# Substitutions in a minibinder against a SnoaL-like protein

The target is a SnoaL-like domain-containing protein from Persephonella.

Target sequence: MEDYYSFVKEWIISWNTREIEKIISHYSDEVEISSPMIKKVGFSENGLLKGKENVKNYWKSALKRFPDLYFELIDYTVGENCVTVFYISVADLLAMETLWFDSEGKIKKVNVCYRPI

Starting binder: DDDDDEDEETFREIYEFLVRLYRSANLPSEGFGSDDLAAVLSGEALNDYDLIRKFSKYLLRHYGAEHDDDDEELKALKRARRRVIKLYNKRQQ

The predicted pose of the binder on its target:
Amino acid sequence: MEDYYSFVKEWIISWNTREIEKIISHYSDEVEISSPMIKKVGFSENGLLKGKENVKNYWKSALKRFPDLYFELIDYTVGENCVTVFYISVADLLAMETLWFDSEGKIKKVNVCYRPI
Amino acid sequence: DDDDDEDEETFREIYEFLVRLYRSANLPSEGFGSDDLAAVLSGEALNDYDLIRKFSKYLLRHYGAEHDDDDEELKALKRARRRVIKLYNKRQQ
């Protein structure tokens, strides 16, 4: 990834405009997501989802569950083929979300951590 | 007691700022309940941390859509929103 800032800004915008196809377009077909929110809302028992179609269904549900969804970008940090985005998420939770990229620049793996502000 | 007084003063400052921003920016009423908006604008929402927290999100969504991150009022709105979230969370404890 050559321009993490532009990627993070576009990723945030895709969520804030609620454009599901733009959101999912950032992701690989074989994406794997880990999040305690996935377990909390009952989309899986262990907080894991695999595959672009399962992930898309989860996010369609999230958009319905949170019709006033708006992510506020705070900052980001860069690692080896990854970025961690700090933002205020649904329910005004602080989210620290790490996105790992494949060789085509698509997100292949995600881990999300939450706490209150 | 001093902490509670400071929190209430901080909340009033946030409240006044958010109302001023709403009025000056001519934002659409869409996306926030009309009864809730009336309560905010009339001052009936004084000490309603949950409602003002929600109002700040409504403001960020609409004002943030039309202004760059360099905009000083947008920066102030983000700071105010984080402060009211903290105050709300503190009262939930």

Every structure here is computed, and every verdict on binding is drawn from those models rather than measured.

## Helices 1 and 3 and the end of helix 4

Problem: Could you say whether T10L with S56A is a favourable change to the binder?

Solution: Yes, it is predicted to be favourable, and this mutant becomes the working design. Neither position, in helices 1 and 3 respectively, steadily touches the target before or after. The binder's R61 gains hydrogen bonds to the backbone of target D68 and L69. Leucine and alanine both suit helices, so the benefit may be indirect.

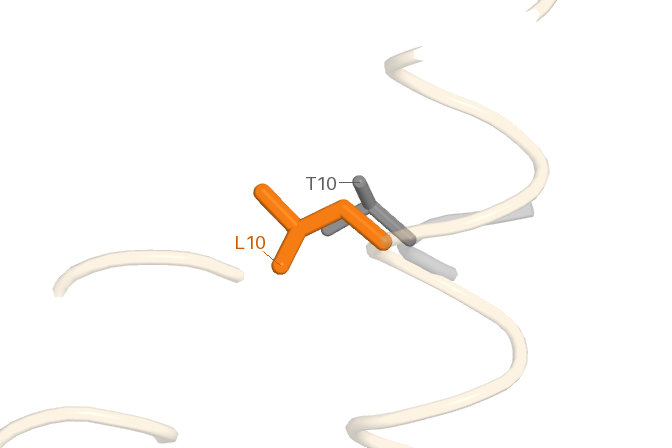
T10L, with no target residue near enough to draw; close-ups show old side chains in gray, new ones in orange and target residues in blue. Each close-up shows one of several predicted models, with close polar atoms joined by dashes; a bond that most other predictions lack is treated as absent in the text.

Problem: Would K57L with L60I, both in helix 3, leave the binder binding any differently?

Solution: Yes, far more weakly in the prediction. K57 forms a salt bridge with target D68 and hydrogen-bonds to its backbone; leucine can do neither and packs on target Y70 instead. I60 keeps the old contact with target Y70 but loses E72, and the binder's R61 loses both backbone bonds. The missing charge is a plausible cause, though either substitution could contribute.

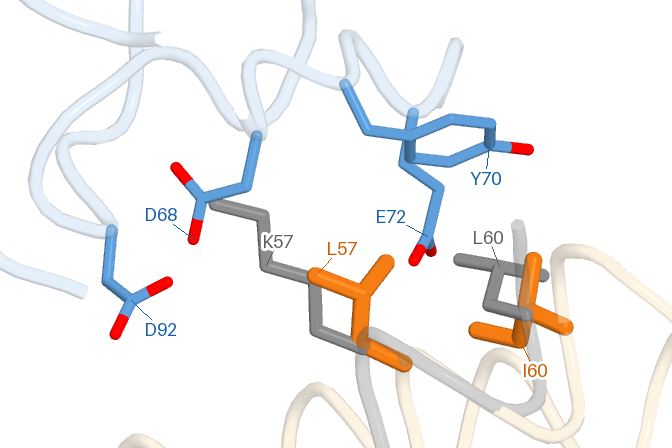
K57L and L60I with target D68, Y70, E72 and D92.

Problem: Does N89V, in helix 4, make a better binder?

Solution: No, a worse one by prediction. The asparagine hydrogen-bonds to the backbone of target I117, whereas valine has no polar group to offer and makes no lasting contact.

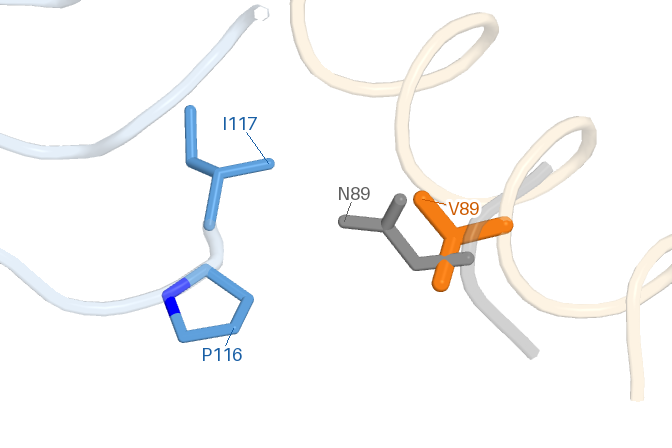
N89V with target P116 and I117.

Problem: Does the L60F and N89M mutant hold the target more tightly?

Solution: Seemingly not; its modelled grip stays similar, and it is not kept. F60 lies against target Y70 and E72 as leucine does, while M89 gives up the bond to target I117 and only grazes A91. The binder's R61 loses its backbone bonds, but its R81 and R82 gain packing on target I88 and I117, respectively. Gains may offset losses, so the bond from position 89 does not look indispensable.

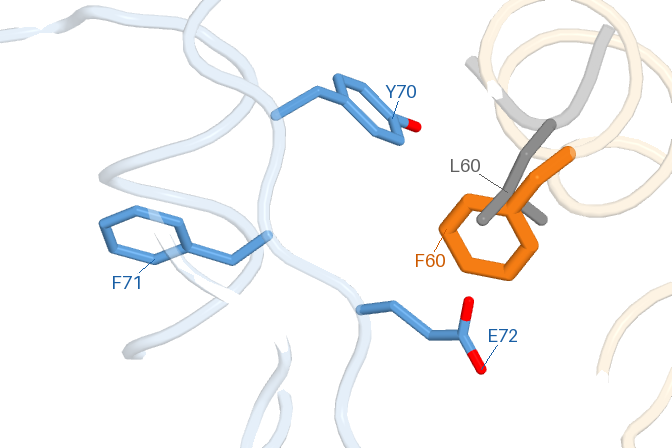
L60F with target Y70, F71 and E72.

## From the early helices to position 60

Problem: Is A38D, in helix 2, a favourable change?

Solution: It is predicted to be neutral, so A38 stays. Neither alanine nor aspartate engages the target here, leaving the new charge without a partner across the interface.

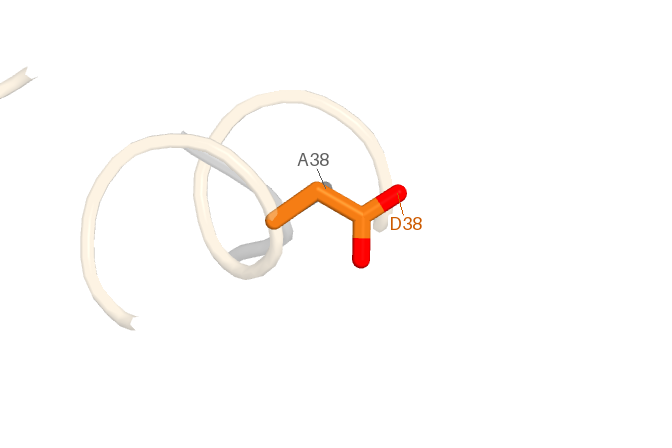
A38D, with no target residue close enough to draw.

Problem: Would D4E with L60A bind any differently from the working design?

Solution: Yes, more strongly in the model, and both substitutions are carried forward. Position 4, in helix 1, makes no steady target contact either way. A60 gives up leucine's packing on target E72, but still packs on Y70 and now hydrogen-bonds to it through its own backbone. The binder's R81 also gains packing on target I88. A smaller side chain may let the tyrosine settle against helix 3, although a contribution from D4E cannot be excluded.

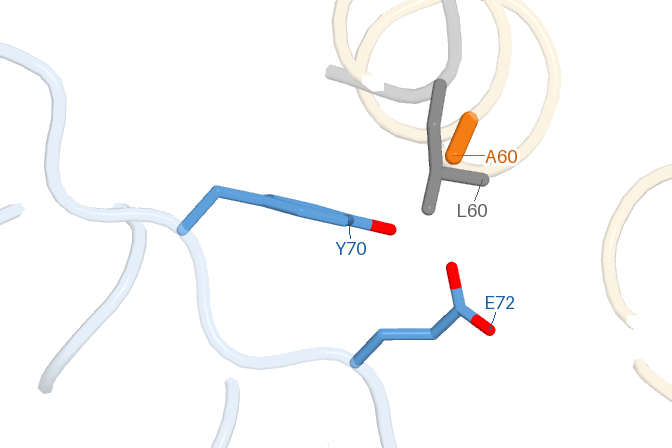
L60A with target Y70 and E72.

Problem: Does G31A, in a loop, improve the binder?

Solution: No, it is predicted to be no different, and G31 stays. Neither residue has a steady contact with the target, and the added methyl group seems simply to be tolerated.

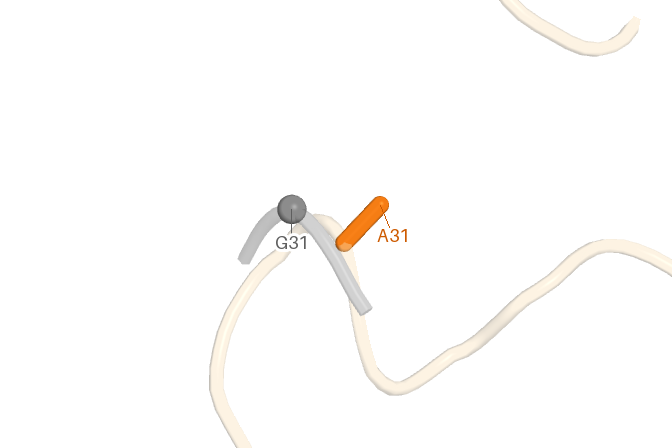
G31A, with no target residue within drawing range.

## The basic side chains of helices 3 and 4

Problem: Does the K78Y mutant hold on more tightly?

Solution: Seemingly not; its predicted grip loosens. K78, in helix 4, packs on target E72 and hydrogen-bonds to the backbone of L73. Tyrosine keeps the packing but bonds to target Y70 instead, and the binder's R61 loses both backbone bonds. A slender, flexible lysine may be better shaped to reach that target strand.

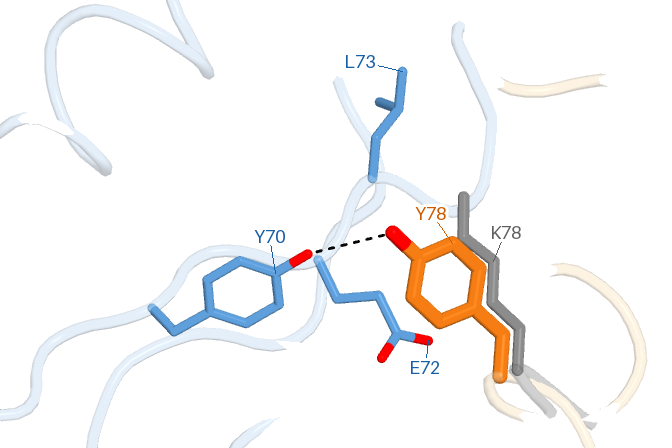
K78Y with target Y70, E72 and L73.

Problem: Might K57N with K86L be favourable?

Solution: No, it is predicted to be strongly unfavourable. The model cannot place this mutant on the target with confidence, so there are no new contacts to read. K57 normally bonds to target D68 and packs on Y70, while K86, in helix 4, merely brushes target I117. That makes the shorter, uncharged residue at 57 the likelier cause, without proving it.

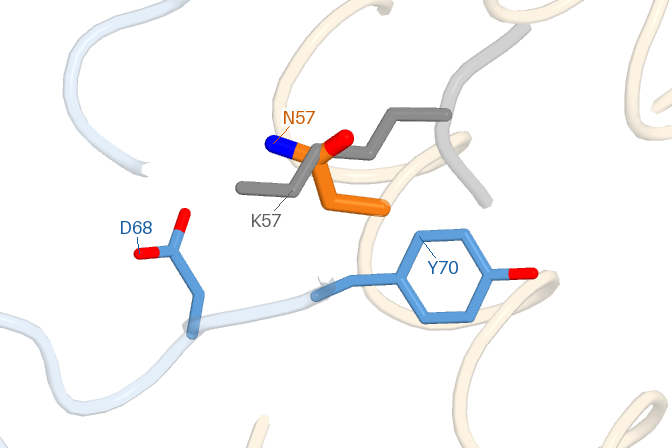
K57N with target D68 and Y70.

Problem: Would R53A with I85V change how the binder binds?

Solution: Yes, it is expected to bind far more weakly. Alanine removes the salt bridge from R53, in helix 3, to target D92. In helix 4, valine still packs on target D92 and I117 but loses isoleucine's contact with I88. Both substitutions take something from the same patch, and their costs cannot be separated.

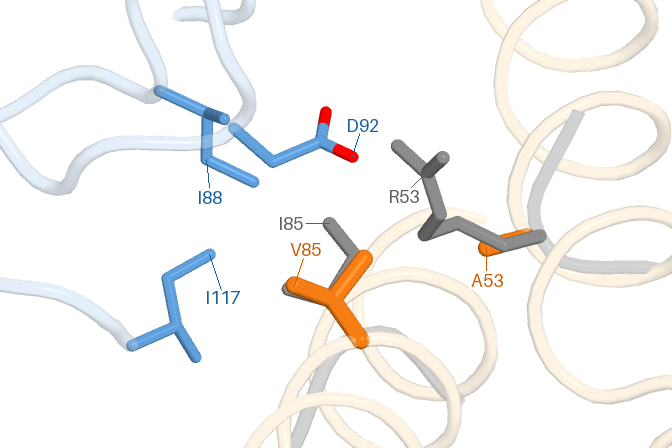
R53A and I85V with target I88, D92 and I117.

Problem: Does K57F make a better binder?

Solution: No, a far worse one by prediction, with no reliable bound arrangement. Position 57 alone is enough to cause this. Phenylalanine can supply neither the salt bridge nor the hydrogen bond to target D68, which suggests that hydrophobic bulk is a poor replacement for lysine here.

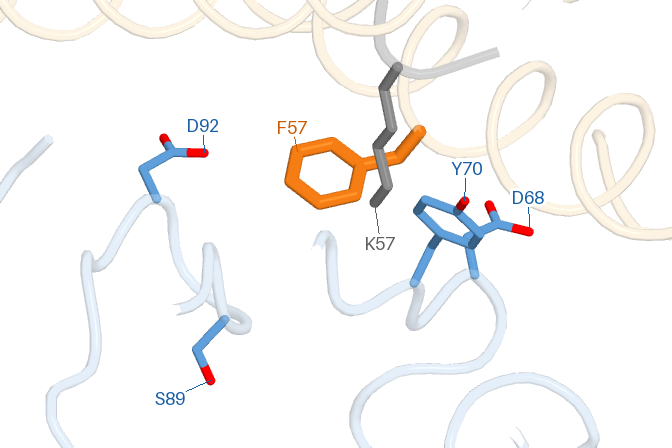
K57F with target D68, Y70, S89 and D92.

Problem: Does the K57Y mutant grip the target more tightly?

Solution: Seemingly not; its computed grip loosens, though the drop is smaller than with phenylalanine. Y57 leaves target D68 and Y70 and hydrogen-bonds to the side chain and backbone of D92. The binder's A60 and R61 lose their earlier hydrogen bonds, and R61 sits near the like charge of target R18. The hydroxyl may provide a fallback attachment that phenylalanine lacks.

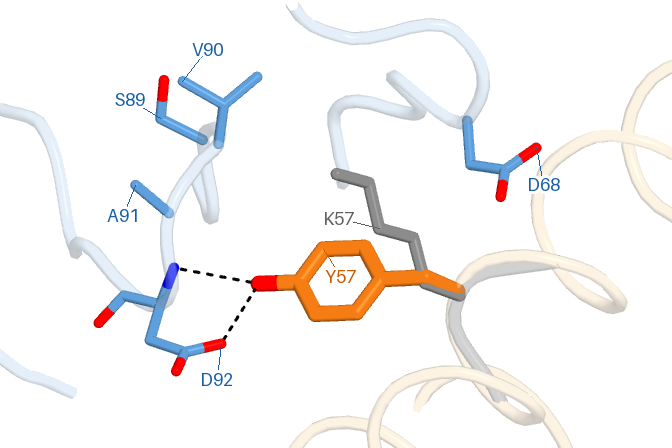
K57Y with target D68, S89, V90, A91 and D92, the old binder overlaid on the new pose.

## The loop at position 69 and its flanking helices

Problem: Could R53M with D69E be a favourable change?

Solution: No, the prediction is strongly unfavourable. Methionine cannot form arginine's salt bridge and hardly reaches target D92. The binder's D69 hydrogen-bonds to target Y5 and forms a salt bridge with K9, but E69 only skims both. Keeping the charge does not preserve those contacts in this mutant, perhaps because glutamate is longer. Either loss could drive the result.

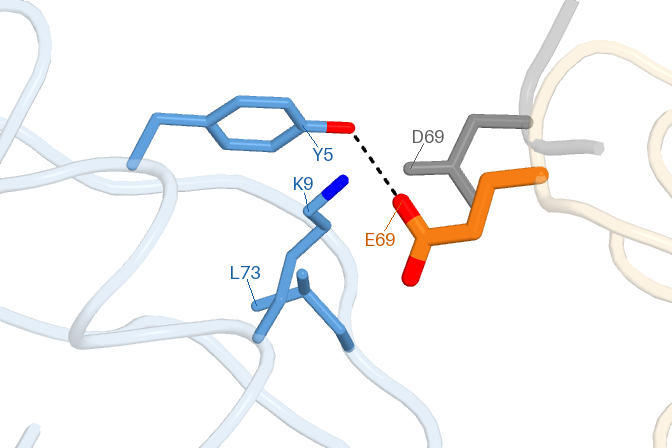
D69E with target Y5, K9 and L73.

Problem: Would A60E bind any differently?

Solution: Yes, more weakly in the model. Glutamate hydrogen-bonds to target Y70 and packs on Y70 and E72, but brings its negative charge close to that of E72. Among other losses, the binder's D69 drops its bond to target Y5. Since leucine and phenylalanine can both fit at 60, repulsion seems a better explanation than size alone.

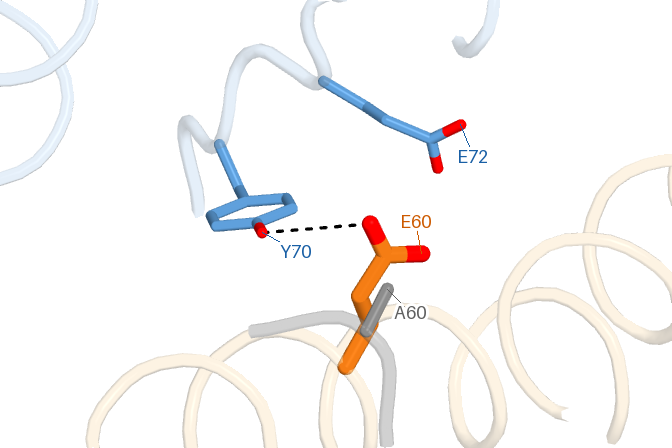
A60E with target Y70 and E72.

Problem: Does D69W give a better binder?

Solution: No, a worse one in the prediction. Tryptophan packs on target Y5, L73 and Y76, but forfeits the hydrogen bond to Y5 and the salt bridge with K9. The added hydrophobic contact apparently does not repay those polar interactions.

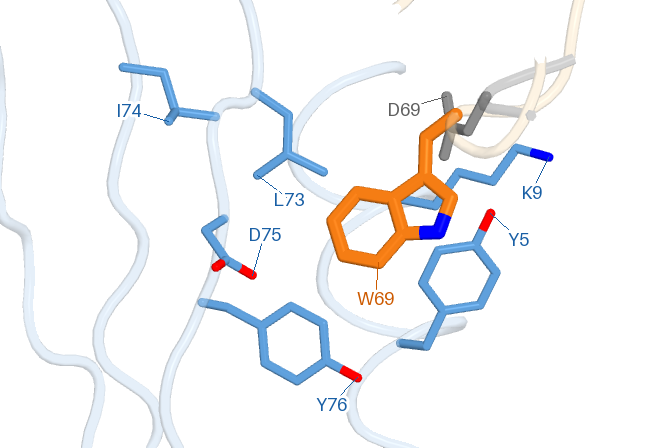
D69W with target Y5, K9, L73, I74, D75 and Y76.

Problem: Does the K57I and I85N mutant hold on more tightly?

Solution: Seemingly not; its modelled grip loosens greatly, and the binder shifts on the target. I57 only packs against target D68, without lysine's bonds. N85 trades packing on target I88, D92 and I117 for a hydrogen bond to D92. The binder's R53 switches its salt bridge from target D92 to D68. Weakening two attachment points together may be what lets the binder slide.

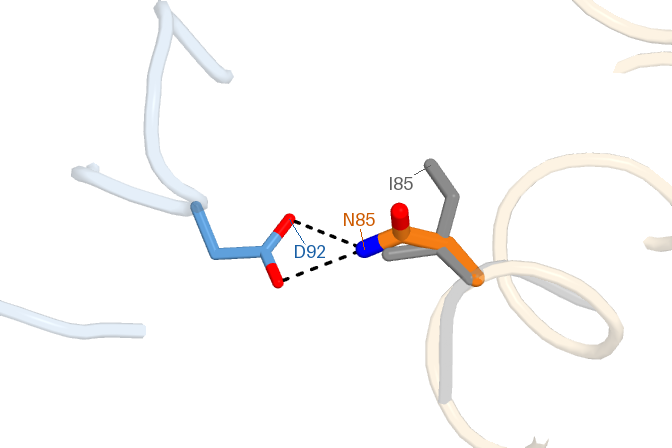
I85N with target D92, the old binder overlaid on the new pose.

## Facing the target's Y70 and I88

Problem: Is R82Q, in helix 4, favourable for binding?

Solution: It is predicted to be neither helpful nor harmful, so R82 stays. The arginine packs on target I88, whereas glutamine lightly touches E72, I74, I88 and I117. R82 has no salt bridge in the working design, which may explain why its charge is expendable.

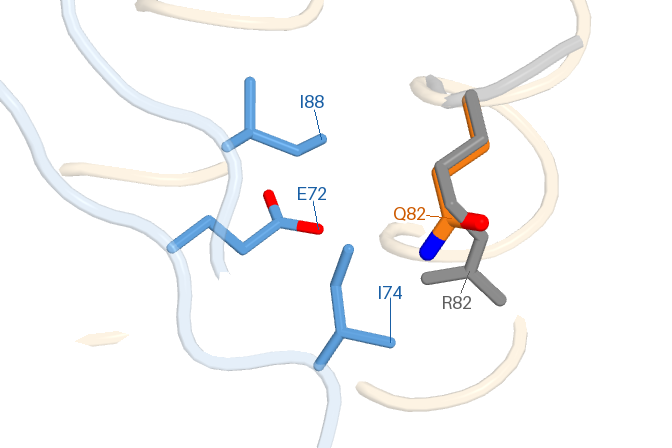
R82Q with target E72, I74 and I88.

Problem: Would G64D, in helix 3, leave the binder binding any differently?

Solution: Yes, more strongly by prediction, and this mutant becomes the working design. Glycine makes no steady contact, while aspartate packs on target Y70 and hydrogen-bonds to it. The binder's R81 also gains packing on that tyrosine, although its R61 loses the bond to target L69. A carboxylate suits a tyrosine hydroxyl, and here it comes without the repulsion from target E72 seen at position 60.

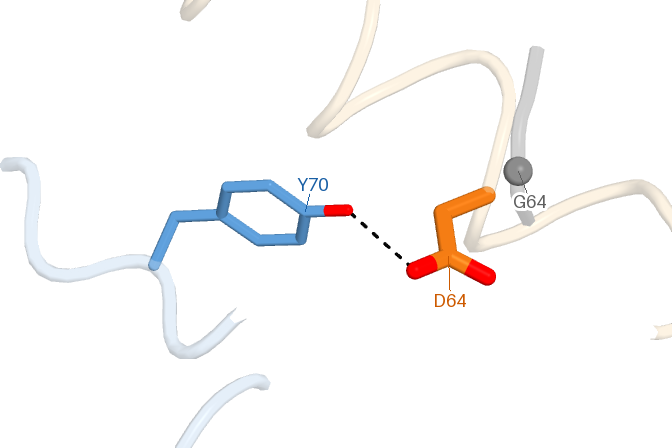
G64D with target Y70.

Problem: Does K78R with R81L, both in helix 4, make a better binder?

Solution: No, the model finds it far worse. R81 forms salt bridges with target E72 and D92 and packs on Y70 and I88; leucine keeps only the Y70 contact. R78 swaps the bond to target L73 for one to Y70 and approaches the like charge of target K9. The binder's K57 and A60 also lose hydrogen bonds. The two broken salt bridges probably matter, but neither substitution is tested alone.

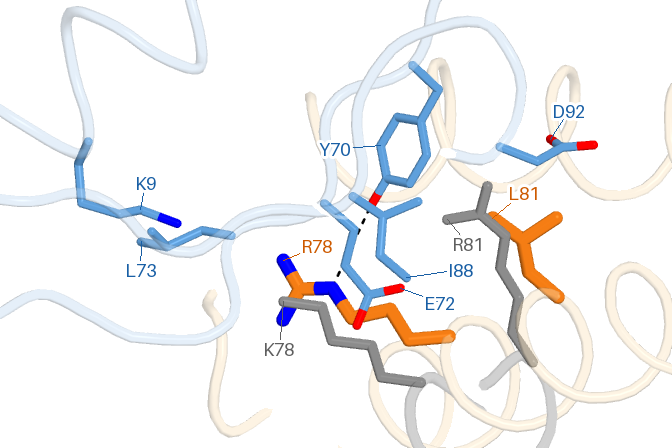
K78R and R81L with target K9, Y70, E72, L73, I88 and D92.

## What this target wants from a binder

The best design carries D4E, T10L, S56A, L60A and G64D. It is predicted to bind far better than the start, with a confidently modelled interface.

Final binder: DDDEDEDEELFREIYEFLVRLYRSANLPSEGFGSDDLAAVLSGEALNDYDLIRKFAKYLARHYDAEHDDDDEELKALKRARRRVIKLYNKRQQ

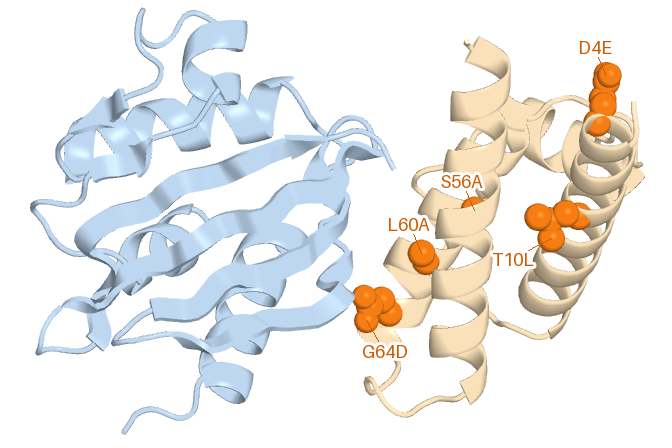
The whole final complex, with the target pale blue, the binder pale orange and side chains that differ from the start as orange spheres.

The predictions favor long, positively charged binder side chains facing the target's acids: K57 against D68, R53 against D92, and R81 bridging E72 and D92. The evidence is clearest for K57, since the two arginines are only changed alongside other positions. In the opposite pairing, the binder's short, acidic D69 meets target K9 and Y5.

They also favor surrounding target Y70 with the binder's K57, A60, R61, D64 and R81, using a small uncharged residue at 60 and a hydrogen-bond acceptor at 64. Along helix 4, the preferred residues are a hydrophobic I85 against target I88 and I117, with K78 and N89 bonding to the backbone of target L73 and I117, respectively. Binder positions 31, 38 and 82 tolerate the substitutions tried.

The predictions disfavor trading salt bridges for hydrophobic contact, placing an acid at binder position 60 beside target E72, and putting tyrosine at 78 or valine at 89. A new hydrogen bond is not enough in itself: the binder's Y78, E60 and D64 all bond to target Y70, yet only D64 improves predicted binding.